The starting design was an antibody Fv modelled against the phosphocarrier protein HPr, with its loops lying across two helical stretches of the target and the loops leading into them.

Target sequence: MSTRTTTIAAASGLHARPAAMFVQAASKSGLAVTIGRPGETPVDARSILSVMGLGAKFGETVELSAEGDNADEVLDTLVANLQTDPEA

Starting design: VH: EVQLVQSGAEVKKPGASVKVSCKASGYTFTDYGMHWVRQAPGQGLEWIGGILHIFDKTYYRRKFQGRVTMTADTSTSTVYMELSSLRSEDTAVYYCARALSVEGVLILTLGYWGQGTLVTVSS VL: DVQVTQSPSSLSASVGDRVTITCRSSQSIDDPNVISSLSWYLHKPGKAPQLLIYDVSKRASGVPDRFSGSGSGTDFTLTISSLQPEDFATYYCLQVYDFILTFGQGTKVEIK

The predicted pose of the binder on its target:
Amino acid sequence: MSTRTTTIAAASGLHARPAAMFVQAASKSGLAVTIGRPGETPVDARSILSVMGLGAKFGETVELSAEGDNADEVLDTLVANLQTDPEA
Amino acid sequence: EVQLVQSGAEVKKPGASVKVSCKASGYTFTDYGMHWVRQAPGQGLEWIGGILHIFDKTYYRRKFQGRVTMTADTSTSTVYMELSSLRSEDTAVYYCARALSVEGVLILTLGYWGQGTLVTVSS
Amino acid sequence: DVQVTQSPSSLSASVGDRVTITCRSSQSIDDPNVISSLSWYLHKPGKAPQLLIYDVSKRASGVPDRFSGSGSGTDFTLTISSLQPEDFATYYCLQVYDFILTFGQGTKVEIK
Repeated sequence: MSTRTTTIAAASGLHARPAAMFVQAASKSGLAVTIGRPGETPVDARSILSVMGLGAKFGETVELSAEGDNADEVLDTLVANLQTDPEA
Repeated sequence: EVQLVQSGAEVKKPGASVKVSCKASGYTFTDYGMHWVRQAPGQGLEWIGGILHIFDKTYYRRKFQGRVTMTADTSTSTVYMELSSLRSEDTAVYYCARALSVEGVLILTLGYWGQGTLVTVSS
Repeated sequence: DVQVTQSPSSLSASVGDRVTITCRSSQSIDDPNVISSLSWYLHKPGKAPQLLIYDVSKRASGVPDRFSGSGSGTDFTLTISSLQPEDFATYYCLQVYDFILTFGQGTKVEIK
């Protein structure tokens, strides 16, 4: 299992367009990616319902996890996604 | 099981408005977006717009912007589409359609469909 | 606005034939900066449309194995490997691009 931590760069947080773009990237990865606040039970990063329910705000720290041969590559891509504000 | 039941056929004069309803059952109403698609006689399918409840946003095809309003009543699990300033070209069967899933881009894939509502605009 | 063009507009074929319908879009689904996908629908007179293929190539529940989808970028194909009498219908591709949904103009398949 690979993990990464990062902060949410989108000014609106993981809401609407930022959340949808993140969920699309996680879904296209082909891996079962999870996201959550460190130390909390993570949610399925491929579900818009779960990600929106997380309510992660601008500047908040989140933890991503995945398993698989290319998990590190996938997580690096998703971290880069979260570090970009698609509405900026 | 997912069911989408639409209101009955409507006959309208040019310049009037029509409001079509779509009552949903068999799922948690606010989890999935609802879309409207029409087909005029001899024409193809045309997406009009959709409500994405989870984002609290509504999206319209540009051609309909300004003439269409989509609303929802969560207490009755019903979505409405109102089209104003009707013209004869608006004669069509109007369908509601629910998103296939909450995963990825499937929130915008039309998985389940209502039975259709014929709206006829004639003088 | 995204433009989505299907080819052919209509075709006639015999039971058992392999049928290929193409869909071309003015906007690539590979753009990482937008939400995008492509799906295929079947529509028969007097019935609601029915989802056949989502995410370019995945069959919806209950859709027979003879239906398959492929493509990338701006070019997509629906294939019916062995046409059956019940496959008489009009077929539509649908592109999602940045929360806007655009249907192709449709392809009418007639059984000889």

Nothing was measured in the laboratory; every structure and outcome was a computed prediction. Residues are numbered sequentially along each chain, and antibody residues are marked heavy or light.

The heavy chain covered a hydrophobic patch formed by target I48, L49 and M52, using heavy D31, I54, F55, V102 and I107. In CDR-H3, heavy V102 and G104 made backbone-to-backbone hydrogen bonds with target I48 and R46, respectively. Light D98 formed a salt bridge with target R17, light I35 and F99 rested on the helix carrying that arginine, and CDR-L1 made backbone hydrogen bonds to target R17 and Q24. Each mutant was compared with the template, the best design up to that point.

Heavy E103->D ranked about level with the starting design and was not kept. The glutamate had been close to the like charge of target D44, whereas the shorter aspartate only grazed target R46 and S47. Any relief from repulsion may have been offset as heavy F55 lost contact with target A20 and heavy I107 with target I48.

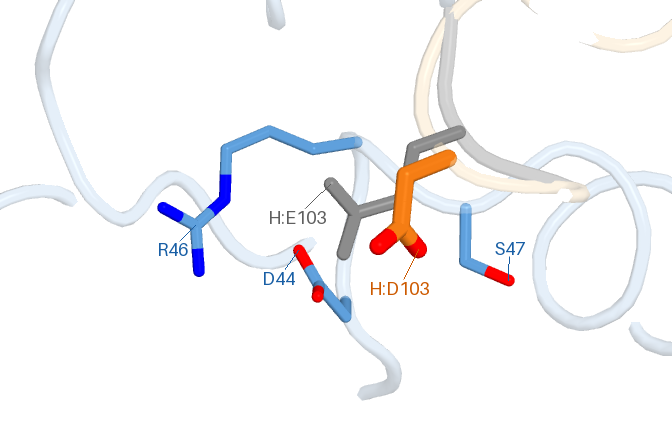
Heavy E103->D near target D44, R46 and S47, with the old side chain in gray, the new one in orange and target residues in blue. Throughout, dashed lines are the polar contacts of just the one model drawn; the discussion ignores those that don't recur across predictions.

Light S36->T + light F99->P scored far below the template. Light S36 had made a backbone hydrogen bond to target Q24, and light F99 had lain against target R17 and A20. The mutant could not be placed reliably, so its contacts are unknown. Proline removes the aromatic ring and restricts the backbone, a plausible cause, but neither replacement was tested alone.

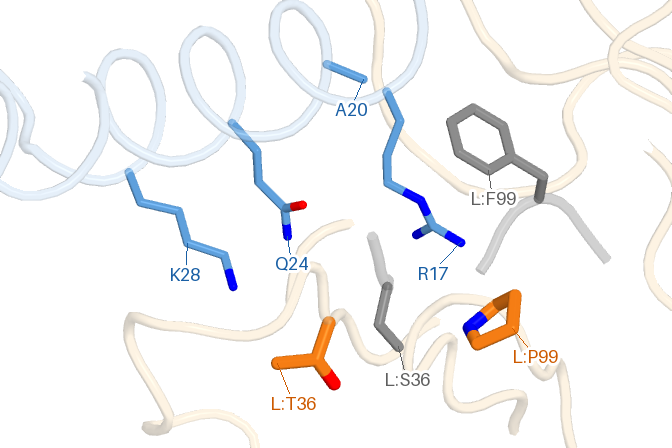
Light S36->T + light F99->P with target R17, A20, Q24 and K28.

With heavy I54->V + heavy V102->T, predicted affinity increased, and this mutant became the template. The smaller heavy V54 still touched target L49 and M52. Heavy T102, similar to valine in shape but bearing a hydroxyl, kept the backbone bond to target I48 and the contact with L49. These unchanged contacts did not explain the gain or show which replacement supplied it.

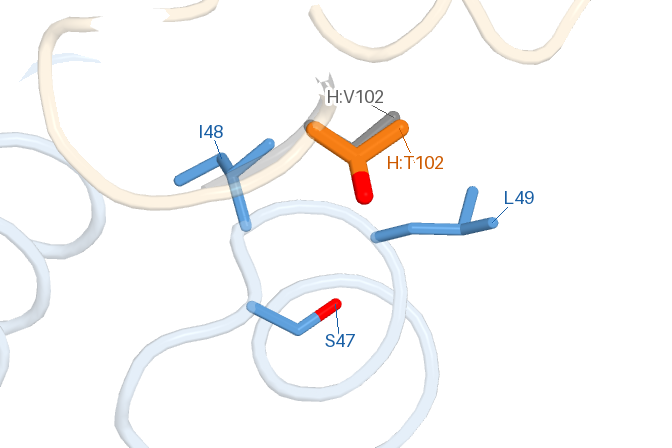
Heavy V102->T beside target S47, I48 and L49.

Light I35->P ranked lower than the new template. Isoleucine had covered target A20, M21 and Q24, while proline only brushed A20 and Q24. Its compact ring probably offered this helix less hydrophobic surface, and may also have constrained CDR-L1.

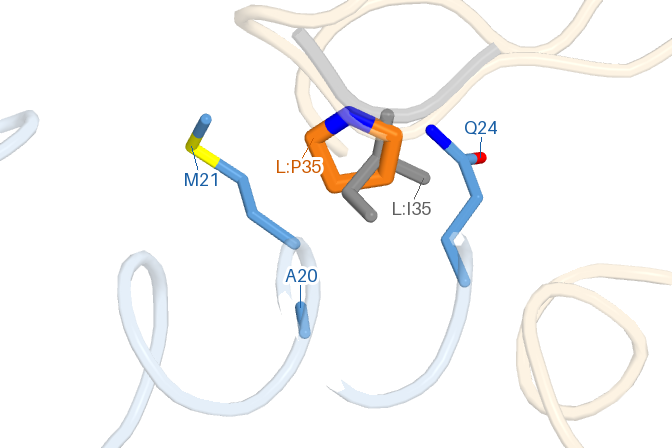
Light I35->P with target A20, M21 and Q24.

Heavy T102->F + heavy V105->Y was predicted to destabilize the complex. Heavy F102 retained the bond to target I48 and the contact with L49. Heavy Y105 reached target S27, where valine had scarcely met target Q24, but heavy I107 came away from target I48. The added aromatic bulk may have shifted CDR-H3.

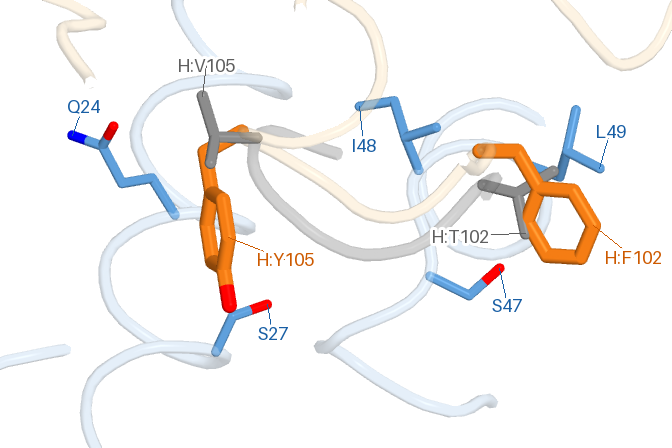
Heavy T102->F + heavy V105->Y with target Q24, S27, S47, I48 and L49.

Light D98->E scored above the template and was carried forward. Both acids formed a salt bridge with target R17, so the extra methylene of glutamate may have let the charges meet with less strain. The gain came even though light I35 lost its packing against target Q24.

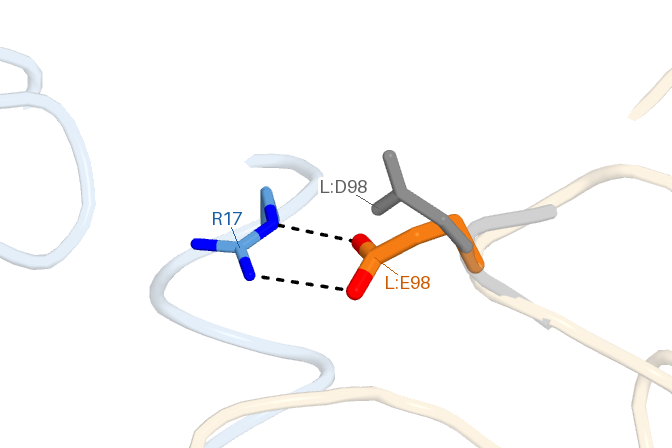
Light D98->E facing target R17.

Heavy T102->N + heavy G104->S decreased predicted affinity. The backbone bonds to target I48 and R46 persisted, as did the contact with L49, so the contacts offered no explanation. Asparagine lacks the beta branch of threonine, and serine adds a side chain where there was none; either could have disturbed the loop.

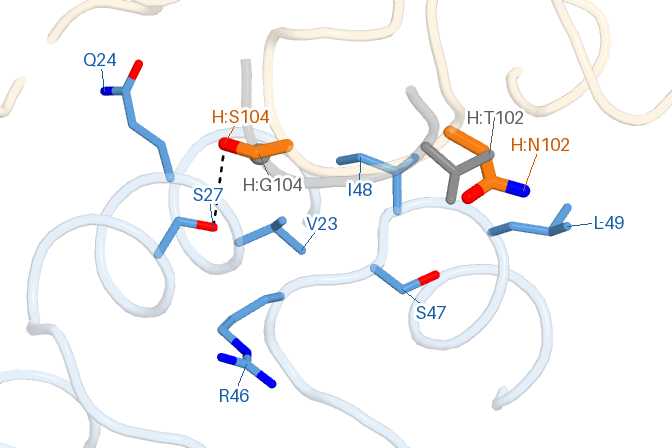
Heavy T102->N + heavy G104->S with target V23, Q24, S27 and R46 through L49.

Heavy T102->I ranked below the template. Isoleucine made the same backbone bond to target I48 and the same contact with L49. A hydrophobic side chain might seem well suited to a neighbouring leucine, but this one may have been too large, although the contacts showed no such problem.

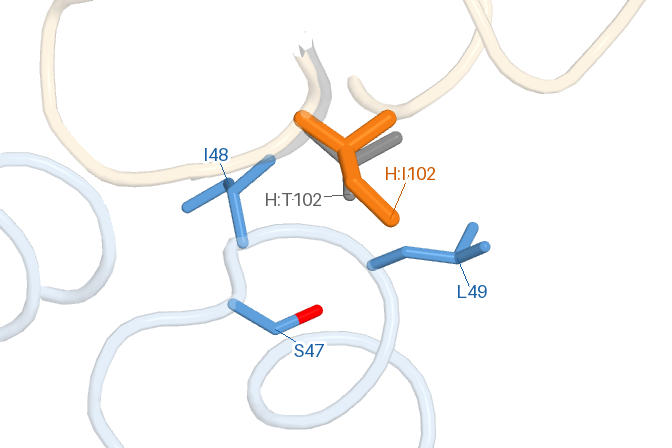
Heavy T102->I near target S47, I48 and L49.

On its own, heavy T102->F also scored below the template. Its interactions with target I48 and L49 survived, but heavy I107 again lost its hold on target I48. Phenylalanine was therefore enough to cause that loss without heavy Y105, suggesting that bulk here unsettled packing elsewhere in the loop.

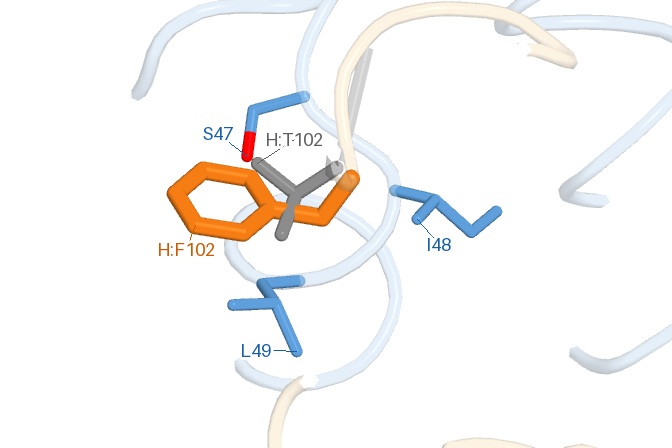
Heavy T102->F near target S47, I48 and L49.

Heavy I107->F was predicted to stabilize the complex and joined the template. Isoleucine had packed only against target I48, whereas phenylalanine spanned target A20 and I48. The broad ring probably filled the nonpolar space between the two helices more completely, outweighing the loss of packing between heavy K57 and target A16.

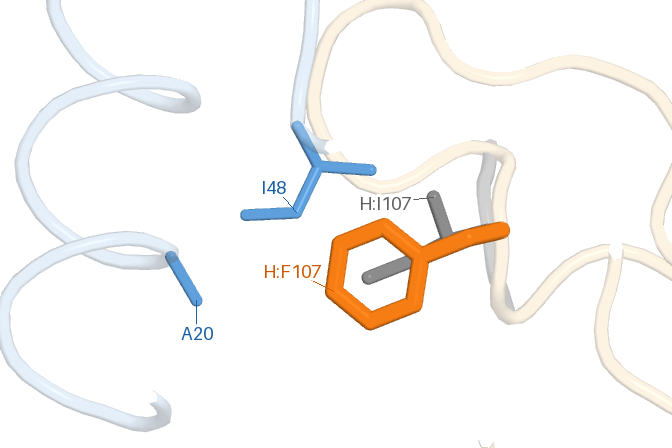
Heavy I107->F with target A20 and I48.

For heavy K57->V + light V34->F, predicted affinity fell sharply. Heavy position 57 exchanged a marginal contact with target A16 for marginal ones with target H15 and M52, and light F34 kept the backbone bond to target Q24. The larger change was elsewhere in CDR-H2: heavy V54 lost target I48, L49 and M52, while heavy F55 gained target L49 and G53. This rearrangement on the hydrophobic patch may explain the drop, but could not be assigned to either replacement.

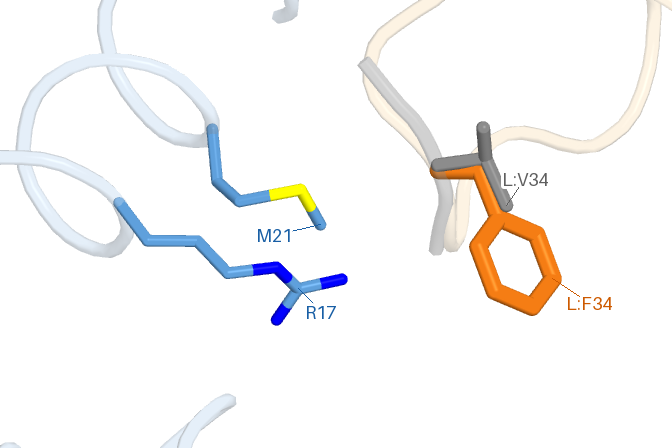
Light V34->F with target R17 and M21.

Heavy T102->V + light I35->P ranked far lower than the template. Light P35 touched target R17, A20 and M21, as isoleucine did in this template, and heavy V102 added target S47 to the existing contacts. However, heavy V54 lost target I48 and M52, and heavy D31 lost target L49. New contacts from heavy F55 to target L49 and G53, and from heavy E103 to target R46, evidently did not compensate. Proline was the likelier cause, having already scored lower alone.

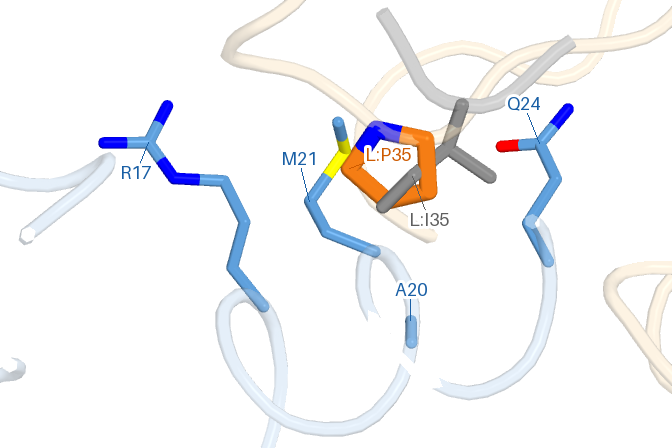
Light I35->P with target R17, A20, M21 and Q24.

Heavy F107->Y left predicted affinity essentially unchanged, and phenylalanine was retained. Tyrosine kept the contact with target I48 but not A20, and light I35 no longer packed against target R17. The position appeared to accept either ring, with no net benefit from the hydroxyl.

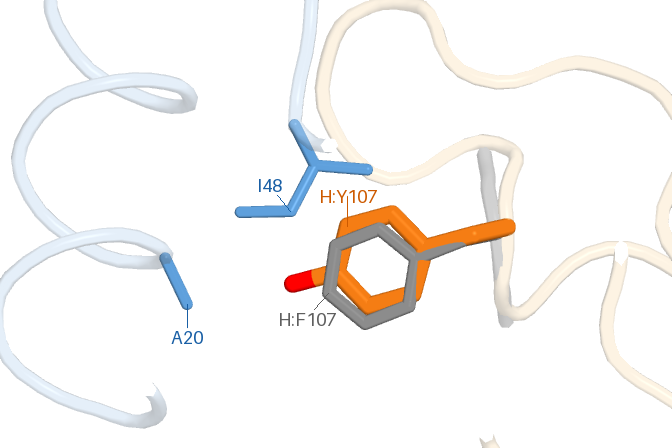
Heavy F107->Y with target A20 and I48.

Heavy G104->T scored below the template. Threonine preserved the backbone bond to target R46 and added a contact with target S27, but heavy E103 moved near the like charge of target D44, and heavy V54 lost target I48. Making room for a side chain may have displaced the loop.

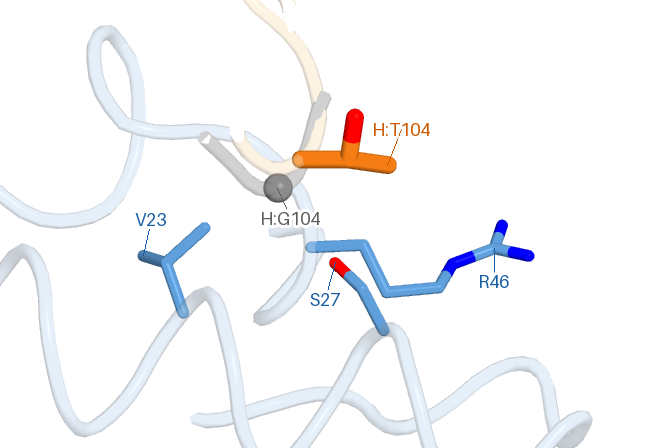
Heavy G104->T among target V23, S27 and R46.

Heavy T102->V + heavy F107->Y ranked on a par with the template and was not adopted. Valine kept the interactions with target I48 and L49, while heavy Y107 again lacked the contact with target A20 and light I35 that with target R17. Heavy E103 touched target S47 and approached target D44. Since tyrosine alone had been neutral, valine and threonine seemed nearly interchangeable at heavy position 102.

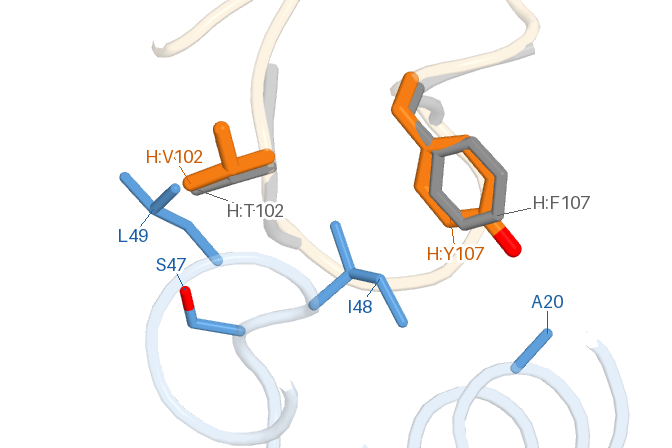
Heavy T102->V + heavy F107->Y with target A20, S47, I48 and L49.

With heavy G104->A, predicted affinity decreased. The backbone bond to target R46 remained, but heavy E103 again lay close to target D44. Alanine, threonine and the serine-containing pair had all ranked lower, suggesting that the loop needed the small size or backbone freedom of glycine.

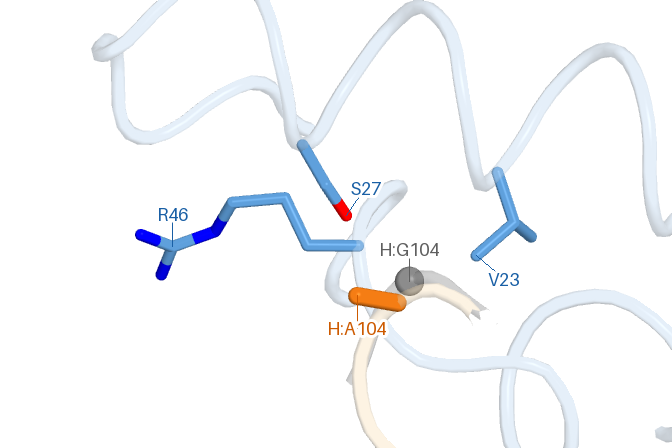
Heavy G104->A among target V23, S27 and R46.

The best design carried heavy I54->V + heavy V102->T + heavy I107->F + light D98->E. It ranked far higher than the starting design, and its interface was predicted with confidence.

Final design: VH: EVQLVQSGAEVKKPGASVKVSCKASGYTFTDYGMHWVRQAPGQGLEWIGGILHVFDKTYYRRKFQGRVTMTADTSTSTVYMELSSLRSEDTAVYYCARALSTEGVLFLTLGYWGQGTLVTVSS VL: DVQVTQSPSSLSASVGDRVTITCRSSQSIDDPNVISSLSWYLHKPGKAPQLLIYDVSKRASGVPDRFSGSGSGTDFTLTISSLQPEDFATYYCLQVYEFILTFGQGTKVEIK

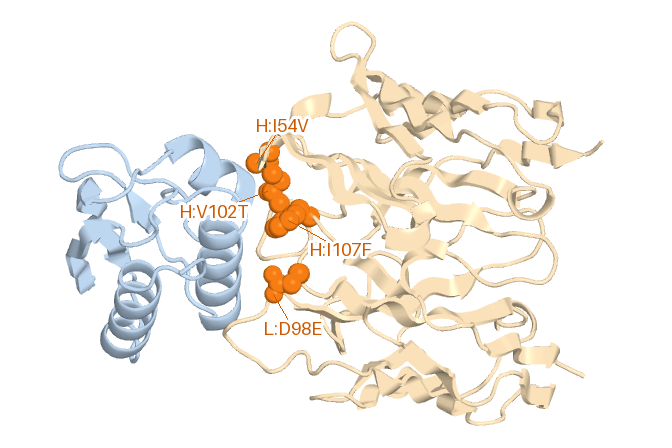
The final complex, with HPr in pale blue, the antibody in pale orange and side chains that differ from the start as orange spheres.

Overall, the predictions favored close nonpolar coverage of target A20, I48, L49 and M52. Heavy V54 and F55 supplied much of it, together with an aromatic ring, phenylalanine or tyrosine, at heavy position 107. Where CDR-H3 bonded to the backbone of target I48 and R46, they favored a small beta-branched residue, threonine or valine, at heavy position 102 and glycine at heavy position 104. On the light chain, they preferred glutamate to aspartate at position 98, opposite target R17, with light I35 and F99 against the same helix and the CDR-L1 backbone bonds to target R17 and Q24 in place.

The predictions disfavored larger side chains at heavy position 102, each side chain tried at heavy position 104, and proline at light position 35. Light S36->T + light F99->P and heavy K57->V + light V34->F were strongly disfavored, though tested only as pairs. An added contact was no assurance of higher predicted affinity, particularly when existing packing on target I48 was lost.